# Shaping an antibody interface against Mini-ribonuclease 3

The target was Mini-ribonuclease 3, an RNA-processing enzyme from Bacillota. The site spanned helices and adjoining loops, mixing hydrophobic and charged side chains.

Target sequence: MHAKGKLDKRKVLLMDPIVLAFIGDAVYSLFVREKFALSSDFKSGKLSEMSASVVSAKAQARFVDEHPEIFTEEEGDVFRRARNAKKPSRAKHSTVSEYNKSTGFEAVLGYLYLTGDEERLDELLALADE

Starting antibody Fv: VH: QVQLQESGPGLVKPSETLSLTCTVSGFSVSKHSLHWVRQAPGKGLEWLGVIYGSGNTYYNTPFTSRLTISVDTSKNQFSLKLSSVTAADTAVYYCARKSILGGLHWGQGTLVTVSS VL: EIVLTQSPDFQSVTPKEKVTITCRASQSVSFHLHWYQQKPDQSPKLLIKHALILQSGIPSRFSGSGSGTDFTLTINSLEAEDAATYYCQQDDDRPFTFGQGTKLEIK

Co-folded model of the target and the binder:
């Protein structure tokens, strides 16, 4: 899935951290949907429902809390910028804290995806699936 | 093919340390969460704890002061140490790896008896 | 910690009949509930993961249903080889926990 050319790290770091999280949301969702689709014969509606239980803001926030030293210094900076960024006013099925942490986590995934660090991206995805 | 095999002494004296090793094949210990579960004779299953690929651990509450889980990446093994054992620690001990999307793939289990 | 309560604790059943085992969680675990079969002197074997997904190599007479707090394992035509103890397990939140088990025997 990471067939795109590597982007300059400095340019990616200047991107809006919410846009990084937007990309990271799709990356994580694809990873999880692929796992469910390859593990079962369920239709897309059921696959979507089960996938949502794994990719939720609550689940992502718990992963972050359980792995306080998981990020490199650089990844930590991306996480904090996105976590602390002003967001549209919505946290529907999670606390504001959980939503902010999930945004931070997804921004790190988006950052790694856009910079082409596939090995590190796969490492974080595998750990989060734990 | 994923395989996990427990090894260690089958008999441990009270107050000593129970020490077990899980040897794995078909995957790298550094890339998965690795679990210990036990089952006292005739009883149900009790989750002991986990070590993640990151090296972080989490131990079930009754064991936080006595349990150590560690990994040896060079040998593709992980281990359990349970200190200050009593007869209540007699059980079959299982190592396990978490499957993708949840659930456990179990080793064969090894009986450890705590007796004088 | 999340308590899983299975029902029944024990059941003696006739071959070819439908068997239903329930697991109730003390709080929602979403779909993070798994079913295992354990035969005497063997390790547990994963039957159903994520509440619904039948594992490769497991006979199609086994199925799982439910989400949230109420889950069911169904055996639609019991075979003699299905005599075993069945456990549910959640991994939604640590510590991970198991139900107390349901022992099935063949009449």
């Amino acid at each position: 899935m990471h067939a795109k050319g590597k982007l300059d790290k400095r340019k990616v770091l200047l991107m809006d951290p919410i846009v990084l999280a937007f990309i990271g949301d799709a990356v994580y969702s694809l990873f999880v949907r692929e796992k469910f689709a390859l593990s079962s014969d369920f239709k897309s509606g059921k696959l979507s429902e089960m996938s949502a239980s794994v990719v939720s803001a609550k689940a992502q926030a718990r992963f972050v809390d359980e792995h306080p030293e998981i990020f490199t210094e650089e990844e930590g900076d991306v996480f904090r910028r996105a976590r602390n960024a002003k967001k549209p006013s919505r946290a529907k099925h999670s606390t504001v804290s959980e939503y902010n942490k999930s945004t931070g986590f997804e921004a790190v995934l988006g950052y790694l995806y856009l910079t082409g660090d596939e090995e590190r991206l796969d490492e974080l995805l595998a750990l989060a699936d734990e | 093919q994923v395989q996990l095999q427990e090894s260690g002494p089958g008999l441990v004296k009270p107050s000593e340390t129970l020490s077990l090793t899980c040897t794995v094949s078909g995957f790298s210990v550094s890339k998965h969460s690795l679990h210990w579960v036990r089952q006292a004779p005739g009883k149900g299953l009790e989750w002991l704890g986990v070590i993640y690929g990151s090296g972080n651990t989490y131990y079930n509450t009754p064991f936080t002061s006595r349990l150590t889980i560690s990994v040896d990446t060079s040998k593709n093994q992980f281990s359990l140490k349970l200190s200050s054992v009593t007869a209540a620690d007699t059980a079959v001990y299982y190592c396990a790896r978490k499957s993708i999307l949840g659930g456990l793939h179990w080793g064969q289990g090894t009986l450890v008896t705590v007796s004088s | 910690e999340i308590v899983l309560t299975q029902s029944p604790d024990f059941q003696s059943v006739t071959p070819k009949e439908k068997v239903t085992i329930t697991c109730r969680a003390s709080q929602s675990v979403s779909f993070h509930l798994h079913w295992y079969q354990q035969k005497p002197d063997q390790s547990p074997k994963l039957l159903i993961k994520h509440a619904l997904i039948l594992q490769s190599g497991i006979p199609s007479r086994f199925s799982g249903s439910g989400s949230g707090t109420d889950f069911t394992l169904t055996i639609n035509s019991l075979e003699a080889e299905d005599a075993a103890t069945y456990y549910c397990q959640q991994d939604d939140d640590r510590p991970f926990t198991f139900g107390q088990g349901t022992k099935l025997e063949i009449k």

All structures and binding effects described here were computed, not measured. Residues are numbered sequentially along each chain, rather than by an antibody convention.

## The CDR loops around target L127 and S53

The heavy-chain K31->D/G53->S mutant was predicted to be a far weaker binder than the starting design. Heavy-chain K31 had made no lasting contact, and G53 had only grazed target L127. The mutant could not be placed reliably on the target, so contacts did not explain the loss.

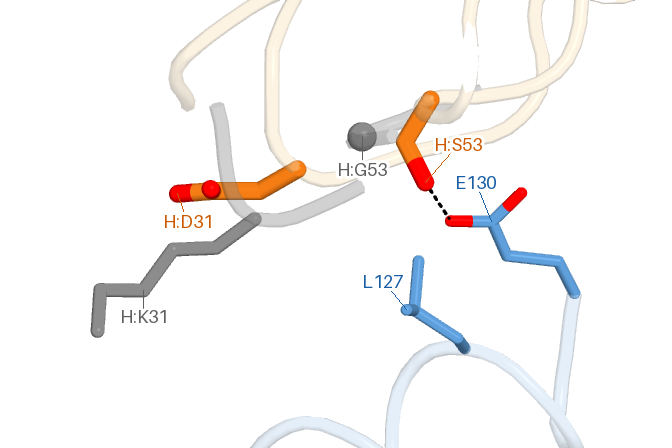
Heavy-chain K31->D/G53->S is shown with target L127 and E130, with old side chains gray, new ones orange and target residues blue. In every panel, a dashed line is a polar contact in that particular model; some don't hold up in repeat predictions, and the text doesn't count them.

Predicted binding for light-chain S30->N/H50->V was also far lower than for the start. Light-chain H50 had rested against target F36 and M50 and hydrogen-bonded to target S53, which light-chain S30 merely brushed. Valine's side chain cannot form that bond, a possible cause, although the mutant gave no dependable structure.

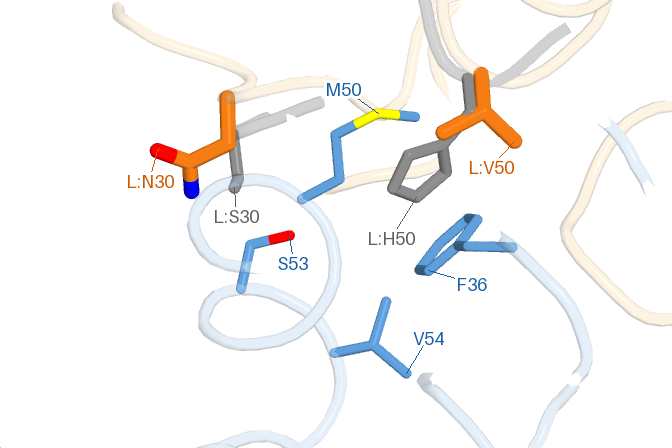
Light-chain S30->N/H50->V is shown with target F36, M50, S53 and V54.

With heavy-chain I100->S and light-chain H32->F/D91->N, the antibody was predicted to bind better. Heavy-chain position 100 exchanged packing against target K35 for a hydrogen bond to target D129. Light-chain position 32 did the reverse, trading a hydrogen bond to the target S53 backbone for packing against target S53 and V54. Light-chain position 91 stayed disengaged, while its neighbor D92 gained a salt bridge to target R62. No mutation could be credited alone, and all were carried forward in the best design so far.

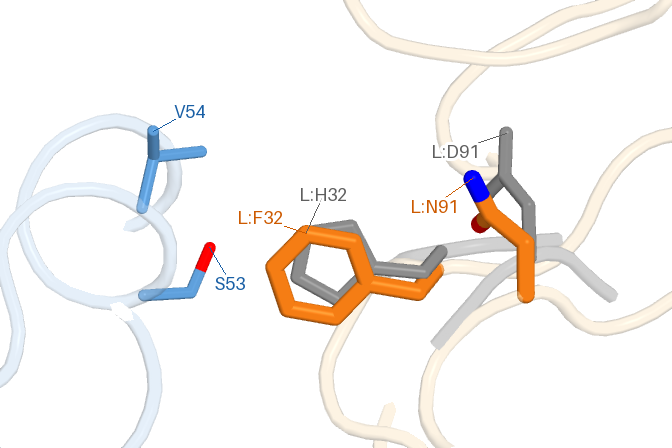
Light-chain H32->F/D91->N is shown with target S53 and V54.

Introducing heavy-chain K31->R/Y52->F and light-chain I53->L left predicted binding about the same. Heavy-chain R31 formed a salt bridge with target E123, while heavy-chain F52 kept tyrosine's contact with target E66 but lost H67. Light-chain L53 still met target F36 and M50, exchanging S39 for F42. Backbone hydrogen bonds to target D129 and E130 disappeared, perhaps offsetting the gains, and the mutant was set aside.

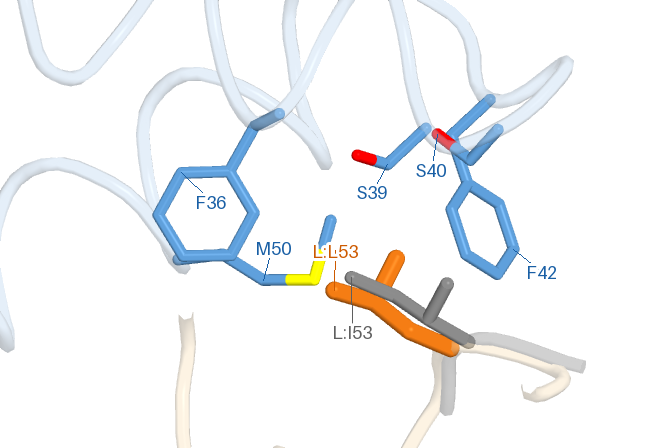
Light-chain I53->L is shown with target F36, S39, S40, F42 and M50.

## CDR-H2 and the surface around target E66

The heavy-chain G53->V/S54->K mutant was a stronger predicted binder than the best design so far, and replaced it. Valine settled against target L127, which glycine had scarcely reached. Lysine gave up serine's contact with target H67 and only skimmed E69. Elsewhere, heavy-chain H32 engaged target E130, and light-chain R94 lost its salt bridge to target E66. Added hydrophobic contact plausibly helped, though valine was not tested alone.

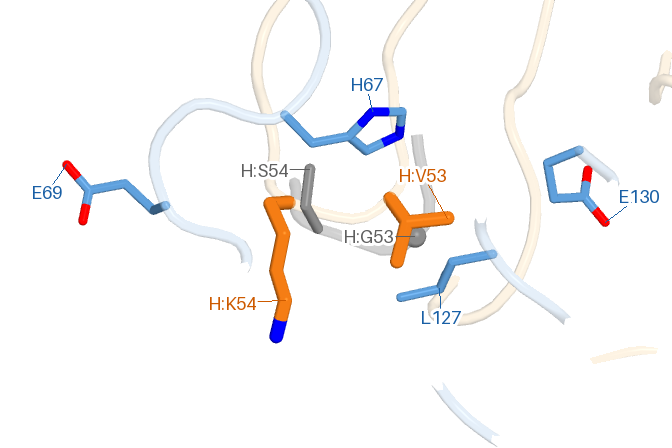
Heavy-chain G53->V/S54->K is shown with target H67, E69, L127 and E130.

Computed binding for heavy-chain Y58->R with light-chain S30->D/Q55->E seemed level with the best design so far. Heavy-chain R58 hydrogen-bonded to the target D65 backbone, where tyrosine had lacked a steady partner. Light-chain D30 made fuller contact with target S53, and light-chain position 55 remained disengaged. Heavy-chain L101, however, lost its packing against target K35. The mutations were not kept.

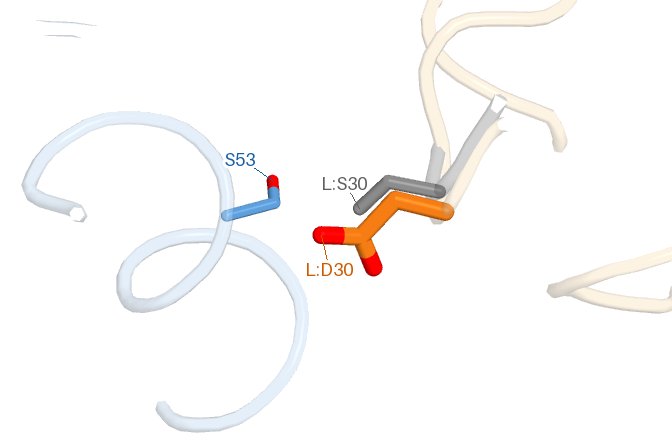
Light-chain S30->D is shown with target S53.

When heavy-chain Y52->Q/L101->V and light-chain D93->E were made, the modelled antibody bound far worse. Heavy-chain Y52 had hydrogen-bonded to target E66 and lain against E66 and H67, whereas glutamine hardly reached either. Heavy-chain V101 still met target K35 and F36, but neighboring S100 lost its bond to target D129. Light-chain E93 dropped aspartate's salt bridge to target R62, so preserving charge did not preserve the contact.

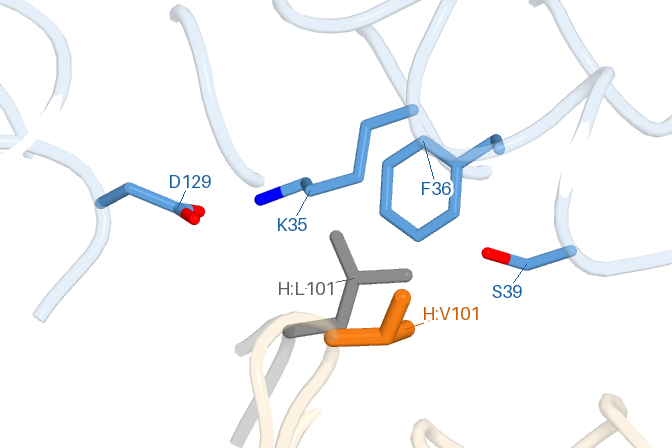
Heavy-chain L101->V is shown with target K35, F36, S39 and D129.

Introducing heavy-chain K31->F/Y52->K and light-chain D93->W lowered predicted binding. Heavy-chain K52 replaced tyrosine's hydrogen bond and packing with a salt bridge to target E66, while heavy-chain F31 remained peripheral. Light-chain W93 leaned on target R62 instead of pairing with its charge. The new interactions may have been poor substitutes for the ring and the acid they displaced.

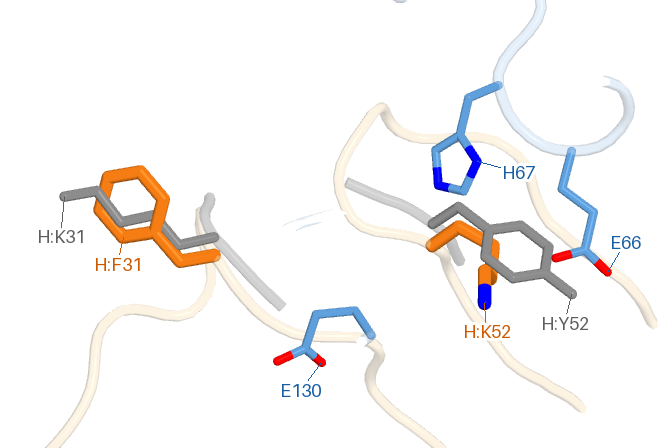
Heavy-chain K31->F/Y52->K is shown with target E66, H67 and E130.

## The light-chain face and neighboring CDR-H2

The mutant combining heavy-chain K54->G with light-chain F32->H/F96->L was predicted to bind about as well as the best design so far. Restored light-chain H32 hydrogen-bonded to and lay against target S53, but lacked phenylalanine's contact with target V54. Heavy-chain G54 lost a glancing contact with target E69, and light-chain L96 gained one with target R62. Either ring seemed acceptable at light-chain position 32, but the mutant was not adopted.

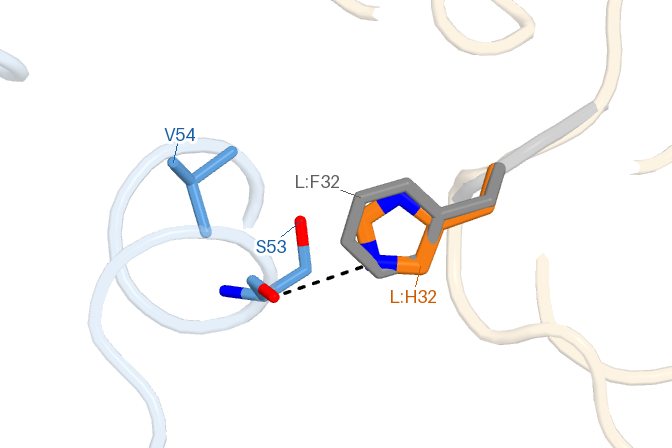
Light-chain F32->H is shown with target S53 and V54.

Predicted affinity for light-chain D92->I/D93->E was lower than for the best design so far. Isoleucine kept the backbone hydrogen bond to target R62 but could not preserve aspartate's salt bridge to target K58. Glutamate again failed to maintain the bridge to target R62. This basic patch appeared to suit short acidic side chains.

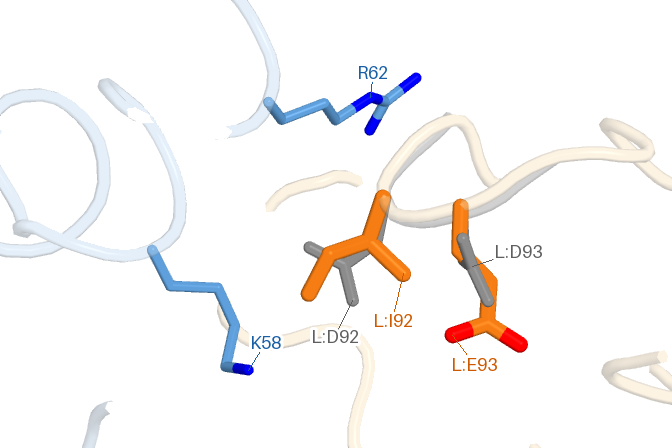
Light-chain D92->I/D93->E is shown with target K58 and R62.

With heavy-chain N56->I and light-chain L52->I/I53->L, the antibody was expected to bind worse. Heavy-chain I56 stayed against target P68 but lost asparagine's hydrogen bond to the target E66 backbone. Light-chain I52 retained target F42, K46 and M50, while light-chain L53 kept target F36 and swapped S39 for F42. The missing hydrogen bond offered one explanation, although altered branching in the light chain could also have mattered.

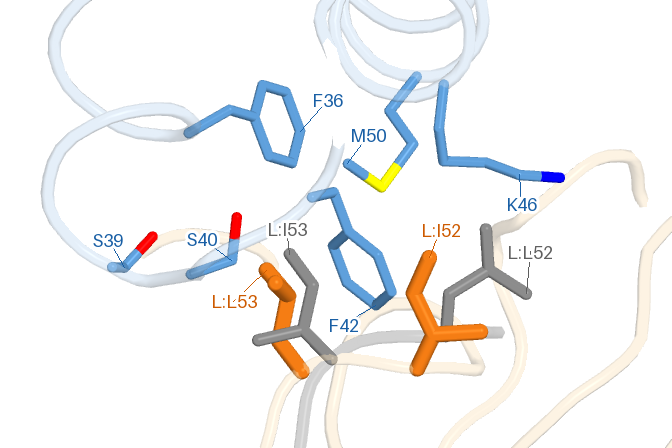
Light-chain L52->I/I53->L is shown with target F36, S39, S40, F42, K46 and M50.

## The heavy-chain loops near target I70 and the C-terminus

Introducing heavy-chain V53->S/K54->R and light-chain Q55->E sharply lowered predicted binding. Serine traded valine's packing against target L127 for hydrogen bonds to E130, from which heavy-chain H32 disengaged. Arginine made more contact than lysine, bonding to the target E69 backbone and lying against I70 and L127. Light-chain E55 found no partner. Both mutants with serine at heavy-chain position 53 had now fared badly, suggesting that it suited this spot poorly, though neither isolated it.

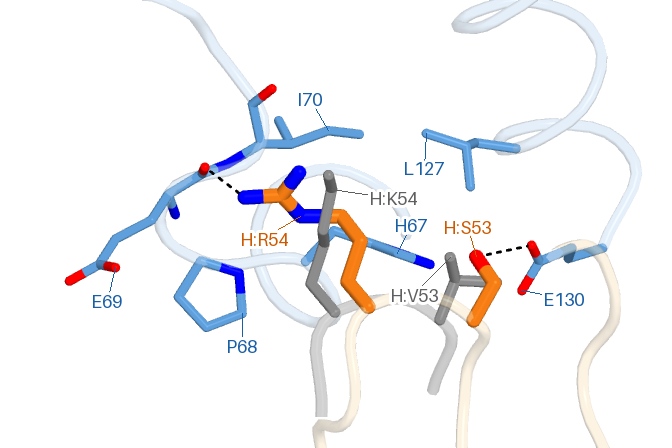
Heavy-chain V53->S/K54->R is shown with target H67, P68, E69, I70, L127 and E130.

The heavy-chain Y58->R/K98->L/L101->F mutant was a stronger predicted binder and became the best design so far. Heavy-chain F101 kept leucine's contacts with target K35 and F36 and added a backbone-to-backbone hydrogen bond with D129. Heavy-chain L98 stayed against target E130 without lysine's hydrogen bonds, and heavy-chain R58 only brushed target E66. Elsewhere, heavy-chain K54 settled onto target E69 and I70, and light-chain R94 regained its bridge to target E66. Phenylalanine may have filled the surface better, but its share remained unresolved.

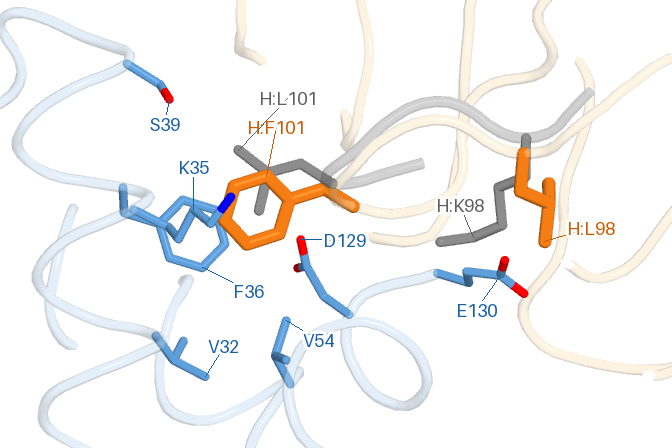
Heavy-chain K98->L/L101->F is shown with target V32, K35, F36, S39, V54, D129 and E130.

Computed binding for heavy-chain K54->L with light-chain S30->R/D92->N was far lower than for the best design so far. Leucine preserved lysine's packing against target E69 and I70. Light-chain R30 hydrogen-bonded to target S56 and the S53 backbone, but brought positive charge close to target R62. Light-chain N92 lost the salt bridge to target K58. A poorer charge match to the basic patch may have outweighed the new bonds.

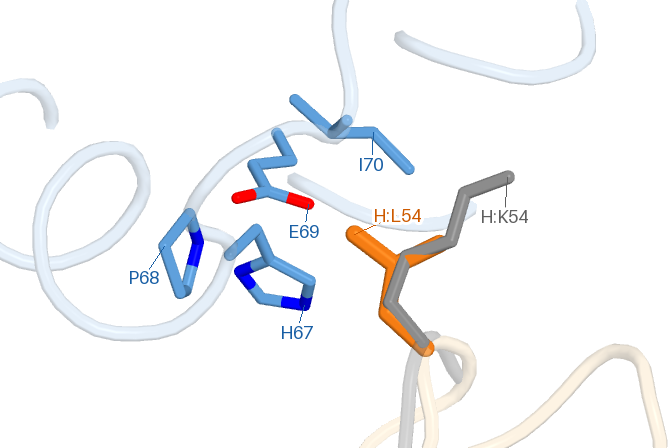
Heavy-chain K54->L is shown with target H67, P68, E69 and I70.

## The whole interface

The best design overall carried heavy-chain G53->V/S54->K/Y58->R/K98->L/I100->S/L101->F and light-chain H32->F/D91->N. It was predicted to bind far better than the start, with a confidently modelled interface.

Final sequence: VH: QVQLQESGPGLVKPSETLSLTCTVSGFSVSKHSLHWVRQAPGKGLEWLGVIYVKGNTRYNTPFTSRLTISVDTSKNQFSLKLSSVTAADTAVYYCARLSSFGGLHWGQGTLVTVSS VL: EIVLTQSPDFQSVTPKEKVTITCRASQSVSFFLHWYQQKPDQSPKLLIKHALILQSGIPSRFSGSGSGTDFTLTINSLEAEDAATYYCQQNDDRPFTFGQGTKLEIK

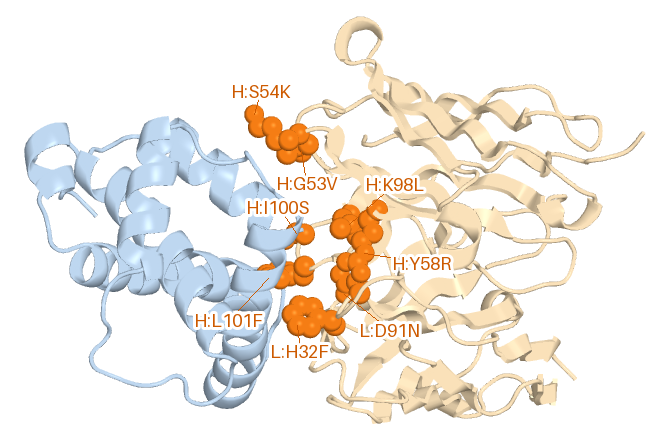
The final complex is shown with the target pale blue, the binder pale orange and side chains that differ from the start as orange spheres.

The predictions favored covering target F36, F42 and M50 with rings and hydrophobic side chains: heavy-chain F101 and light-chain F31, H50, L52 and I53. Beside target S53, light-chain H50 supplied a hydrogen bond, and light-chain position 32 accepted phenylalanine or histidine. Near the target's C-terminus, the favored heavy chain offered hydrophobic V53 to target L127 and small, polar S100 to target D129. Target E66 through P68 suited heavy-chain Y52 and N56, which combined packing with hydrogen bonding. Target K58 and R62 suited aspartates at light-chain positions 92 and 93, although only D92 held a salt bridge in the final model.

Because mutations came in groups, the cautions remained inferences. The predictions disfavored serine at heavy-chain position 53, losing the ring at heavy-chain position 52 or light-chain position 50, and removing acids or adding positive charge beside target K58 and R62.